Designing a minibinder against a DUF1801 domain-containing protein

The surface this binder covers is a patch of strands and neighbouring loops, with aromatic and charged side chains, on a DUF1801 domain-containing protein from Actinomycetes.

Target sequence: MDAHEYVAAVPETHRALFERVDRLLREGRDDLETDLSYGILRYRRPGPARARRPALYLGVWEHGVSLYGWSADRDGGFGERHPDLLGGRGTLKLTQARAGEVPDEDLRALFAAALDGPQG

Starting binder, 82 residues: EEEEEEEEEEEKELKVFEKEFKKAISKARKEKKKGKKDDKEVYKKLSNIYDLIISILISKNVSSKNAIPIINILREKISEFQ

The predicted pose of the binder on its target:
């Protein structure tokens, strides 16, 4: 399975939530690279093949979507604003029921911290 | 030698998760056979376990190559209950 097939298989019940998150990840990052890693989507900044590059992982599950790979100390303040959405180890769980509690700006801040942040 | 010990601990953790997932599968099959649970309840539990395993693998920087065997088991077995 490749990333295109994963996206095509996203259930209709989670399609709108997935597309919202995918759009916000790609916003301002037209060259974001997407592939499969751990059987889920990986979004990476472009860069040399040998370089360590910032990345975020998105999995579509029965509950909705989960975001992985970000750090609590570089989260743009997300954990302070939404502590009850964290699954531990830098995992964010979004359900259809809870996604409305999270402004797009809070997701943008998280993604910027994880993908666009200061060097290092 | 320390690198080998870290890889052994990683393998032990992965085997614990695999074992617990296989136990959950086996229990779900028994309960479905008895008519006590439906596929949606099993799928929900297994999805939560899969989500947790992914979070652990990524947080511990387990390479995706080393994770392939458990990822394949998780995906294959969860699909049985969709």
């Amino acid at each position: 399975m490749d990333a295109h097939e994963y996206v095509a298989a996203v259930p209709e019940t989670h399609r709108a939530l997935f597309e919202r998150v995918d759009r916000l990840l790609r916003e301002g990052r037209d060259d974001l690279e997407t592939d499969l890693s751990y059987g889920i989507l990986r979004y990476r900044r472009p860069g040399p093949a040998r370089a360590r590059r910032p990345a975020l992982y998105l999995g579509v599950w029965e509950h909705g979507v989960s975001l992985y790979g970000w750090s609590a100390d570089r989260d743009g303040g997300f954990g302070e604003r939404h502590p009850d959405l964290l699954g531990g180890r830098g995992t964010l769980k979004l359900t259809q029921a809870r996604a409305g509690e999270v402004p797009d700006e809070d997701l943008r801040a998280l993604f910027a911290a994880a993908l666009d942040g200061p060097q290092g | 030698e320390e690198e080998e010990e870290e890889e052994e601990e990683e393998e032990k953790e992965l085997k614990v998760f695999e074992k617990e997932f296989k136990k959950a599968i086996s229990k779900a099959r028994k309960e479905k056979k008895k008519g006590k649970k439906d596929d949606k309840e099993v799928y929900k539990k297994l999805s939560n376990i899969y989500d947790l395993i992914i979070s652990i693998l990524i947080s511990k920087n387990v390479s995706s190559k080393n994770a392939i065997p458990i990822i394949n088991i998780l995906r294959e077995k969860i699909s049985e209950f969709q």

At the start, the binder's second helix lies against target Tyr38, Tyr57, Trp61 and Tyr68, and also reaches target Glu62, Ser66, Arg89 and Lys93. The following loop and third helix mainly meet target Tyr38. All structures and outcomes here are computed, and none has been confirmed by experiment. Each mutant is made from the running best, initially the starting binder.

1. Problem: Is V62E, in the binder's loop, favourable or unfavourable for binding? Solution: It is predicted to be unfavourable. Binder Val62 makes a backbone hydrogen bond to target Tyr38, and the mutant cannot be placed reliably. Glutamate has the same backbone groups, so its charge or shape may be unsettling the loop.

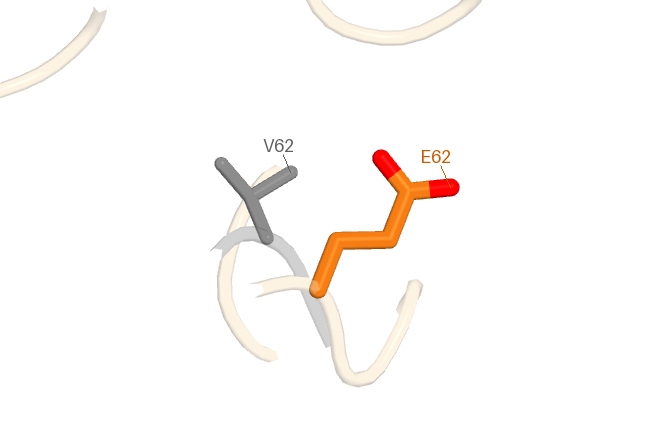
V62E overlaid on the earlier design's pose, with the old side chain gray and the new one orange; target residues, otherwise blue, are too distant to appear. Only one of the repeated predictions is pictured each time, with dashes for its possible hydrogen bonds; some don't hold up in repeat predictions, and the text doesn't count them.

2. Problem: Does the mutant with S55V in helix 2 and A67M in helix 3 bind more tightly than the running best? Solution: No; predicted binding is weaker. Binder Ser55 and Ala67 rest against target Tyr68 and Tyr38, respectively, and the mutant has no dependable pose. Larger side chains may crowd these spots, but neither replacement can be blamed alone.

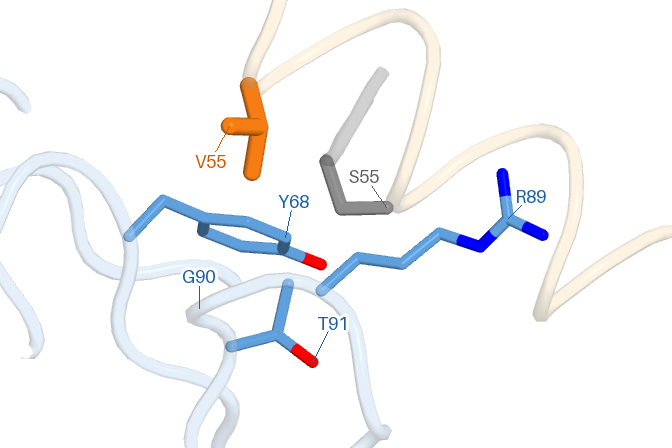
S55V with target Tyr68, Arg89 and Thr91.

3. Problem: Following S64R in helix 3, how does the binder compare with the running best? Solution: It is predicted to bind comparably. Binder Ser64 touches target Tyr38, whereas arginine sits near the like charge of target Arg42. That pairing seems to cost little, but the serine stays.

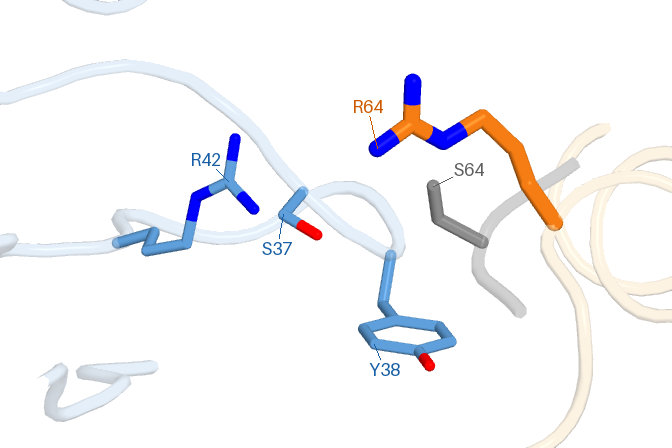
S64R with target Ser37, Tyr38 and Arg42.

4. Problem: Would I58K, in helix 2, be preferred over the running best? Solution: No, the running best is expected to bind better. Binder Ile58 nestles among target Tyr38, Tyr57 and Tyr68, while the mutant's placement is uncertain. This aromatic cluster is probably a poor place to bury a charge.

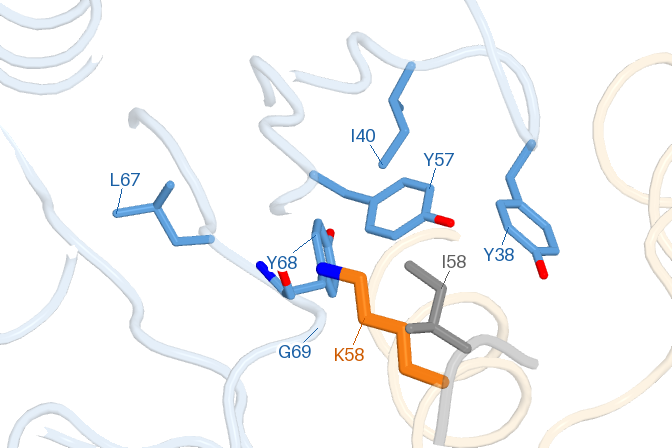
I58K overlaid on the earlier pose, with target Tyr38, Tyr57 and Tyr68.

5. Problem: Which tag fits S64Y in helix 3: better, worse or tie? Solution: Worse, by prediction. Serine fits against target Tyr38, but no convincing arrangement emerges with tyrosine. Since the long, flexible arginine is tolerated here, the trouble may be the rigid ring more than size alone.

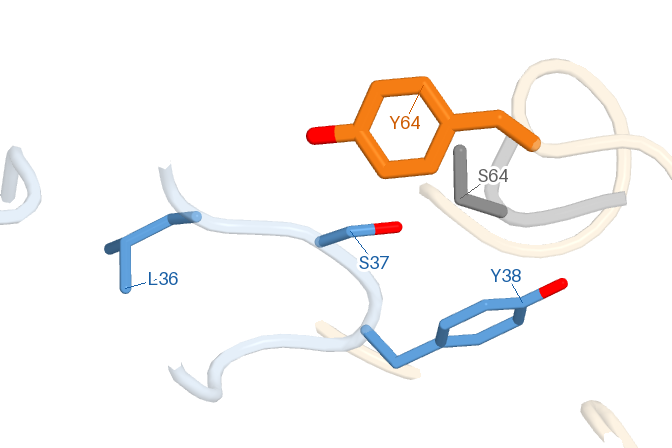
S64Y with target Leu36, Ser37 and Tyr38.

6. Problem: Are I56Q in helix 2 and I71M in helix 3 together favourable or unfavourable? Solution: Neither; they look neutral in the prediction. Binder position 56 loses its contact with target Arg89, while methionine at 71 keeps the one with target Tyr38. Elsewhere, binder Asn61 reaches target Arg52, binder Ser64 and Ile68 add contacts with target Tyr38, and binder Ser55 leaves target Tyr68. Gains and losses may cancel, and neither replacement is kept.

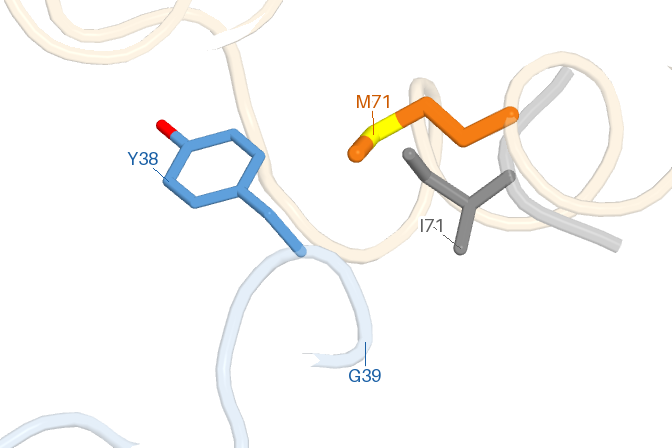
I71M with target Tyr38 and Gly39.

7. Problem: Does the mutant with I54E and I58L, both in helix 2, bind more tightly than the running best? Solution: No; predicted binding is far weaker. Binder Ile54 lies against target Trp61 and Tyr68, and binder Ile58 against the three tyrosines; the mutant finds no reliable pose. A carboxylate among aromatic rings is a plausible cause, though the leucine could contribute.

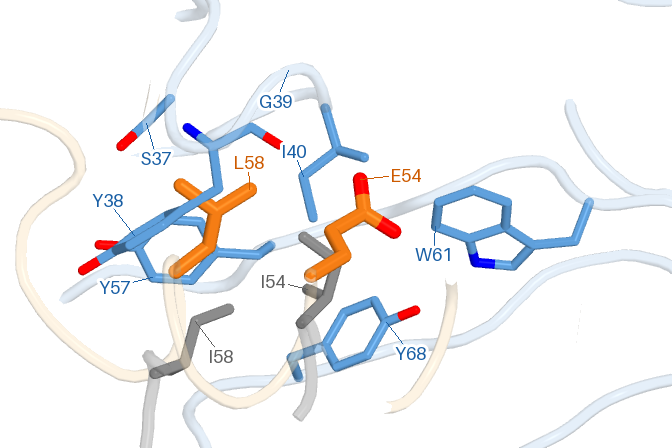
I54E and I58L overlaid on the earlier pose, with target Tyr38, Tyr57, Trp61 and Tyr68.

8. Problem: Following I58A in helix 2 and A67L in helix 3, how does the binder compare? Solution: It is predicted to bind far worse, and its position on the target becomes unclear. Alanine at 58 may leave a hollow among the target's tyrosines, while leucine at 67 may crowd target Tyr38. The two effects cannot be separated.

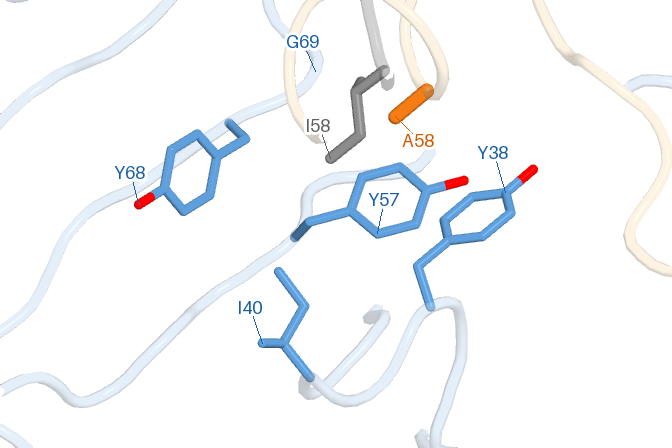
I58A with target Tyr38, Tyr57 and Tyr68.

9. Problem: Would L52D with S59E, both in helix 2, be preferred over the running best? Solution: Yes, it is predicted to bind better. Binder Leu52 has no lasting target contact, and Ser59 only grazes target Arg89. Now Asp52 lies against that arginine and Glu59 forms a salt bridge with it, suggesting that complementary charge helps, although neither replacement is tested alone. The binder also gains contacts with target Thr91 and Lys93, while its Ile54 leaves target Trp61 and its Ser55 leaves target Tyr68. This mutant becomes the running best.

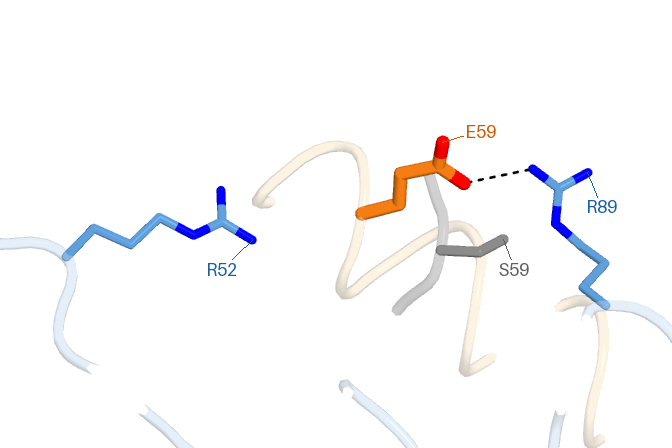
S59E with target Arg52 and Arg89.

10. Problem: Are D51N in helix 2 and Q82L at the binder's C terminus favourable or unfavourable? Solution: The pair is computed to be unfavourable. Binder Asn51 keeps the aspartate's hydrogen bond to target Tyr68 but loses its salt bridge to target Lys93. Binder position 82 still touches target Glu62, while some packing on target Tyr38 and Gly69 disappears elsewhere. The missing charge is a likely cause, though Q82L may share the blame.

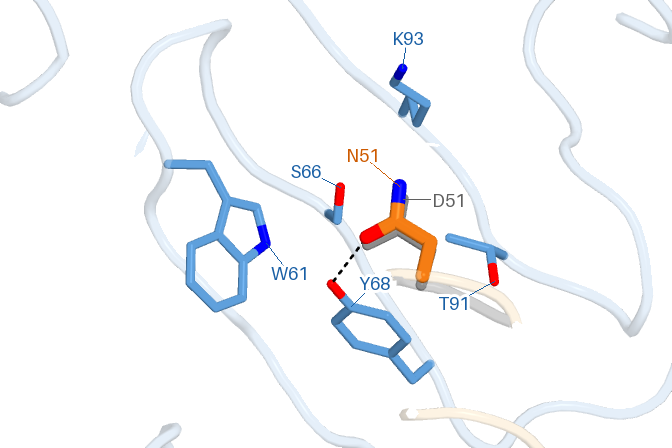
D51N with target Tyr68, Thr91 and Lys93.

11. Problem: Does I68T, in helix 3, tighten binding? Solution: No, predicted binding is essentially unchanged. In the running best, Ile68 leans on target Tyr38, which the smaller, more polar threonine scarcely reaches. The contact appears dispensable, but isoleucine stays.

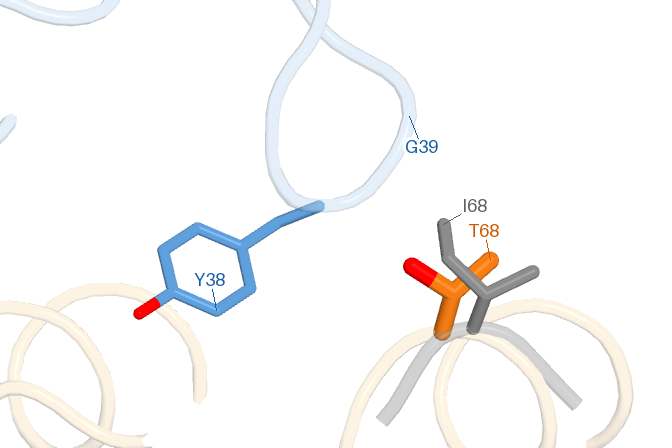
I68T with target Tyr38 and Gly39.

12. Problem: Following I56V in helix 2, how does the binder compare? Solution: Its modelled binding is comparable. Both branched side chains touch target Arg89, so isoleucine's extra carbon seems to add little. The running best stands.

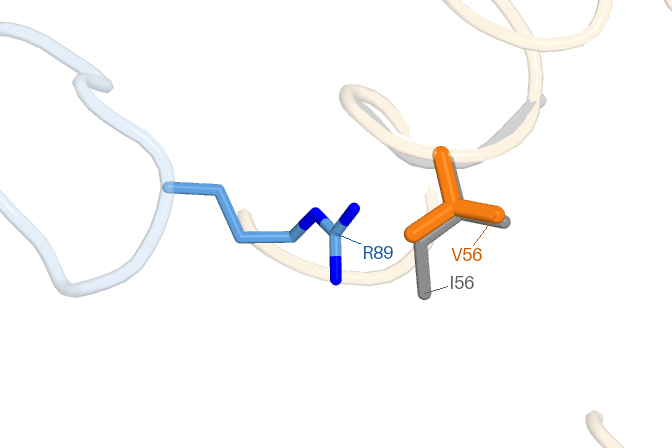
I56V with target Arg89.

13. Problem: Would I70L, in helix 3, be preferred over the running best? Solution: Yes, it is expected to bind better, and it is carried forward. Neither side chain makes a consistent contact with the target, so the contacts do not explain the gain.

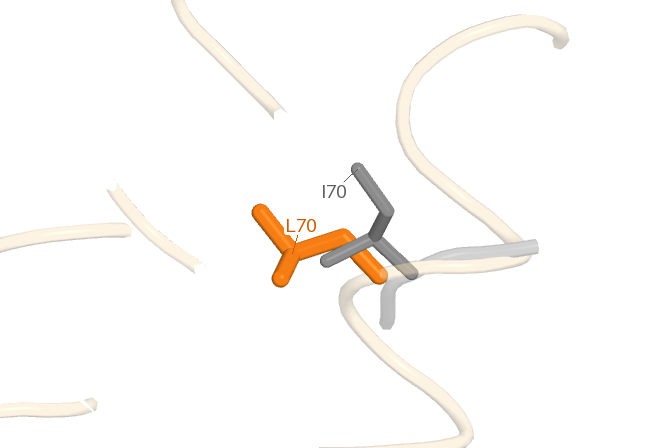
I70L, with no target residue near enough to draw.

14. Problem: Is S63K, in the binder's loop, better, worse or a tie? Solution: A predicted tie. Binder Ser63 only brushes target Tyr38, and lysine finds no regular partner, so little seems to be at stake. Serine remains.

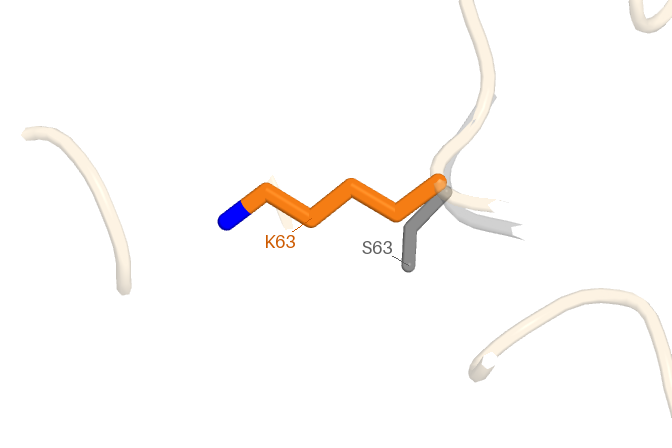
S63K, with no target residue close enough to show.

15. Problem: Is N48E, in helix 2, favourable or unfavourable for binding? Solution: Neither; it is computed to be neutral and is not kept. Binder Asn48 hydrogen-bonds to target Lys93. Glutamate could in principle form a salt bridge there, but it hardly reaches the lysine.

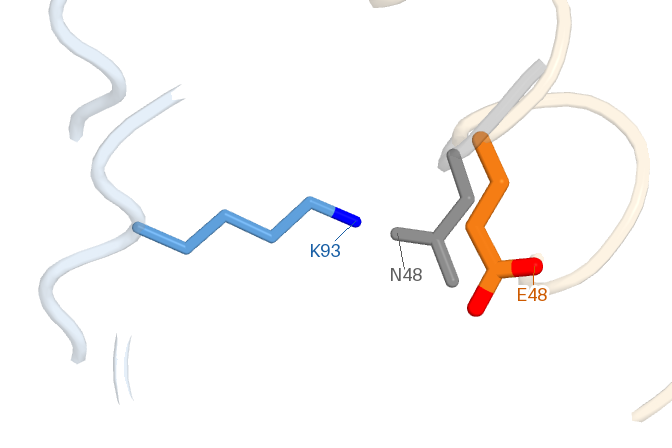
N48E with target Lys93.

16. Problem: Does the I58M mutant, altered in helix 2, bind more tightly than the running best? Solution: No, predicted binding is about the same. Methionine keeps the packing against target Tyr38, Tyr57 and Tyr68 and the backbone hydrogen bond to target Arg52. It loses target Gly69, and binder Leu57 leaves target Tyr38. A sizeable hydrophobic substitute apparently suffices, but isoleucine is retained.

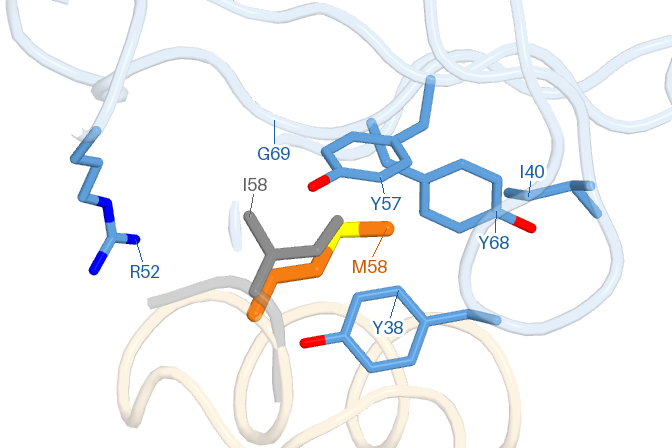
I58M with target Tyr38, Arg52, Tyr57 and Tyr68.

17. Problem: Following I71L in helix 3, how does the binder compare? Solution: It is predicted to bind better and becomes the running best. Isoleucine and leucine both rest on target Tyr38, as does the methionine tried earlier. Leucine's shape may suit the ring or the helix better, but the contacts alone do not show why.

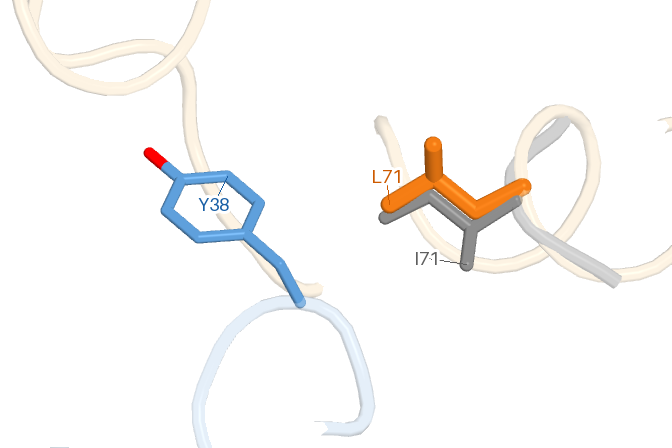
I71L with target Tyr38.

18. Problem: Would I54L in helix 2 with Q82N at the C terminus be preferred over the running best? Solution: Yes, predicted binding improves, and both are kept. Binder Ile54 touches only target Tyr68, whereas leucine also reaches target Tyr38. Binder position 82 stays against target Glu62, and binder Tyr43 gains hydrogen bonds to target Glu62 and His63. These gains may outweigh the contacts that binder Asn48, Leu57 and Ile58 lose with target Lys93, Tyr38 and Gly69, respectively. Neither replacement can be credited alone.

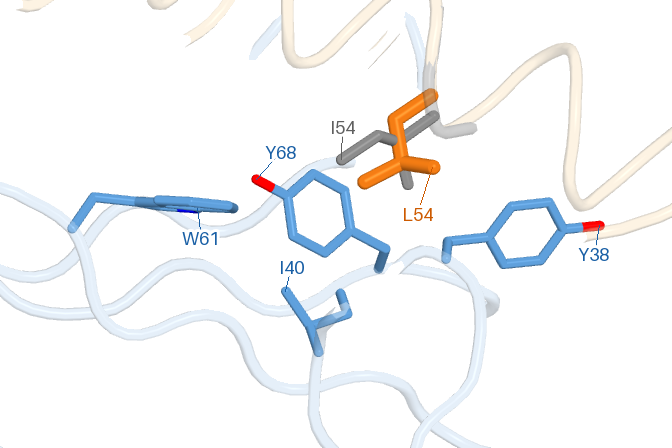
I54L with target Tyr38, Ile40, Trp61 and Tyr68.

The overall best design carries L52D, I54L, S59E, I70L, I71L and Q82N, and is predicted to bind far better than the starting binder.

Final sequence: EEEEEEEEEEEKELKVFEKEFKKAISKARKEKKKGKKDDKEVYKKLSNIYDDILSILIEKNVSSKNAIPLLNILREKISEFN

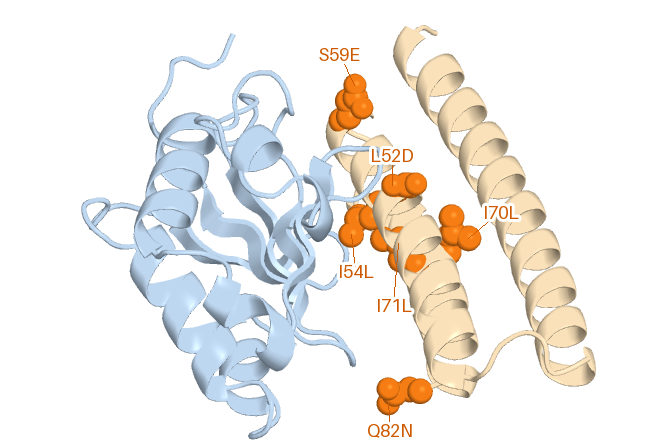
The final complex, with the target pale blue, the binder pale orange and side chains that differ from the start as orange spheres.

Against this target, the predictions favour a hydrophobic centre covering target Tyr38, Tyr57 and Tyr68. The binder supplies it with isoleucine or methionine at 58, leucine at 71 and leucine at 54, the last tested only alongside Q82N. Binder Val62, Ser64 and Ala67 help surround target Tyr38, and leucine is preferred at 70 despite having no steady contact.

Around that centre, the predictions favour acidic side chains that reach the target's positive charges: binder Asp51 for target Lys93, and binder Asp52 and Glu59 together for target Arg89. In the final model, binder Tyr43 and Arg75 also hold target Glu62. The predictions argue against lysine at binder position 58, glutamate at 62 and tyrosine at 64. With less certainty, because these replacements come in pairs, they also discourage a negative charge at 54, shrinking 58, enlarging 55 or 67, and removing the charge at 51.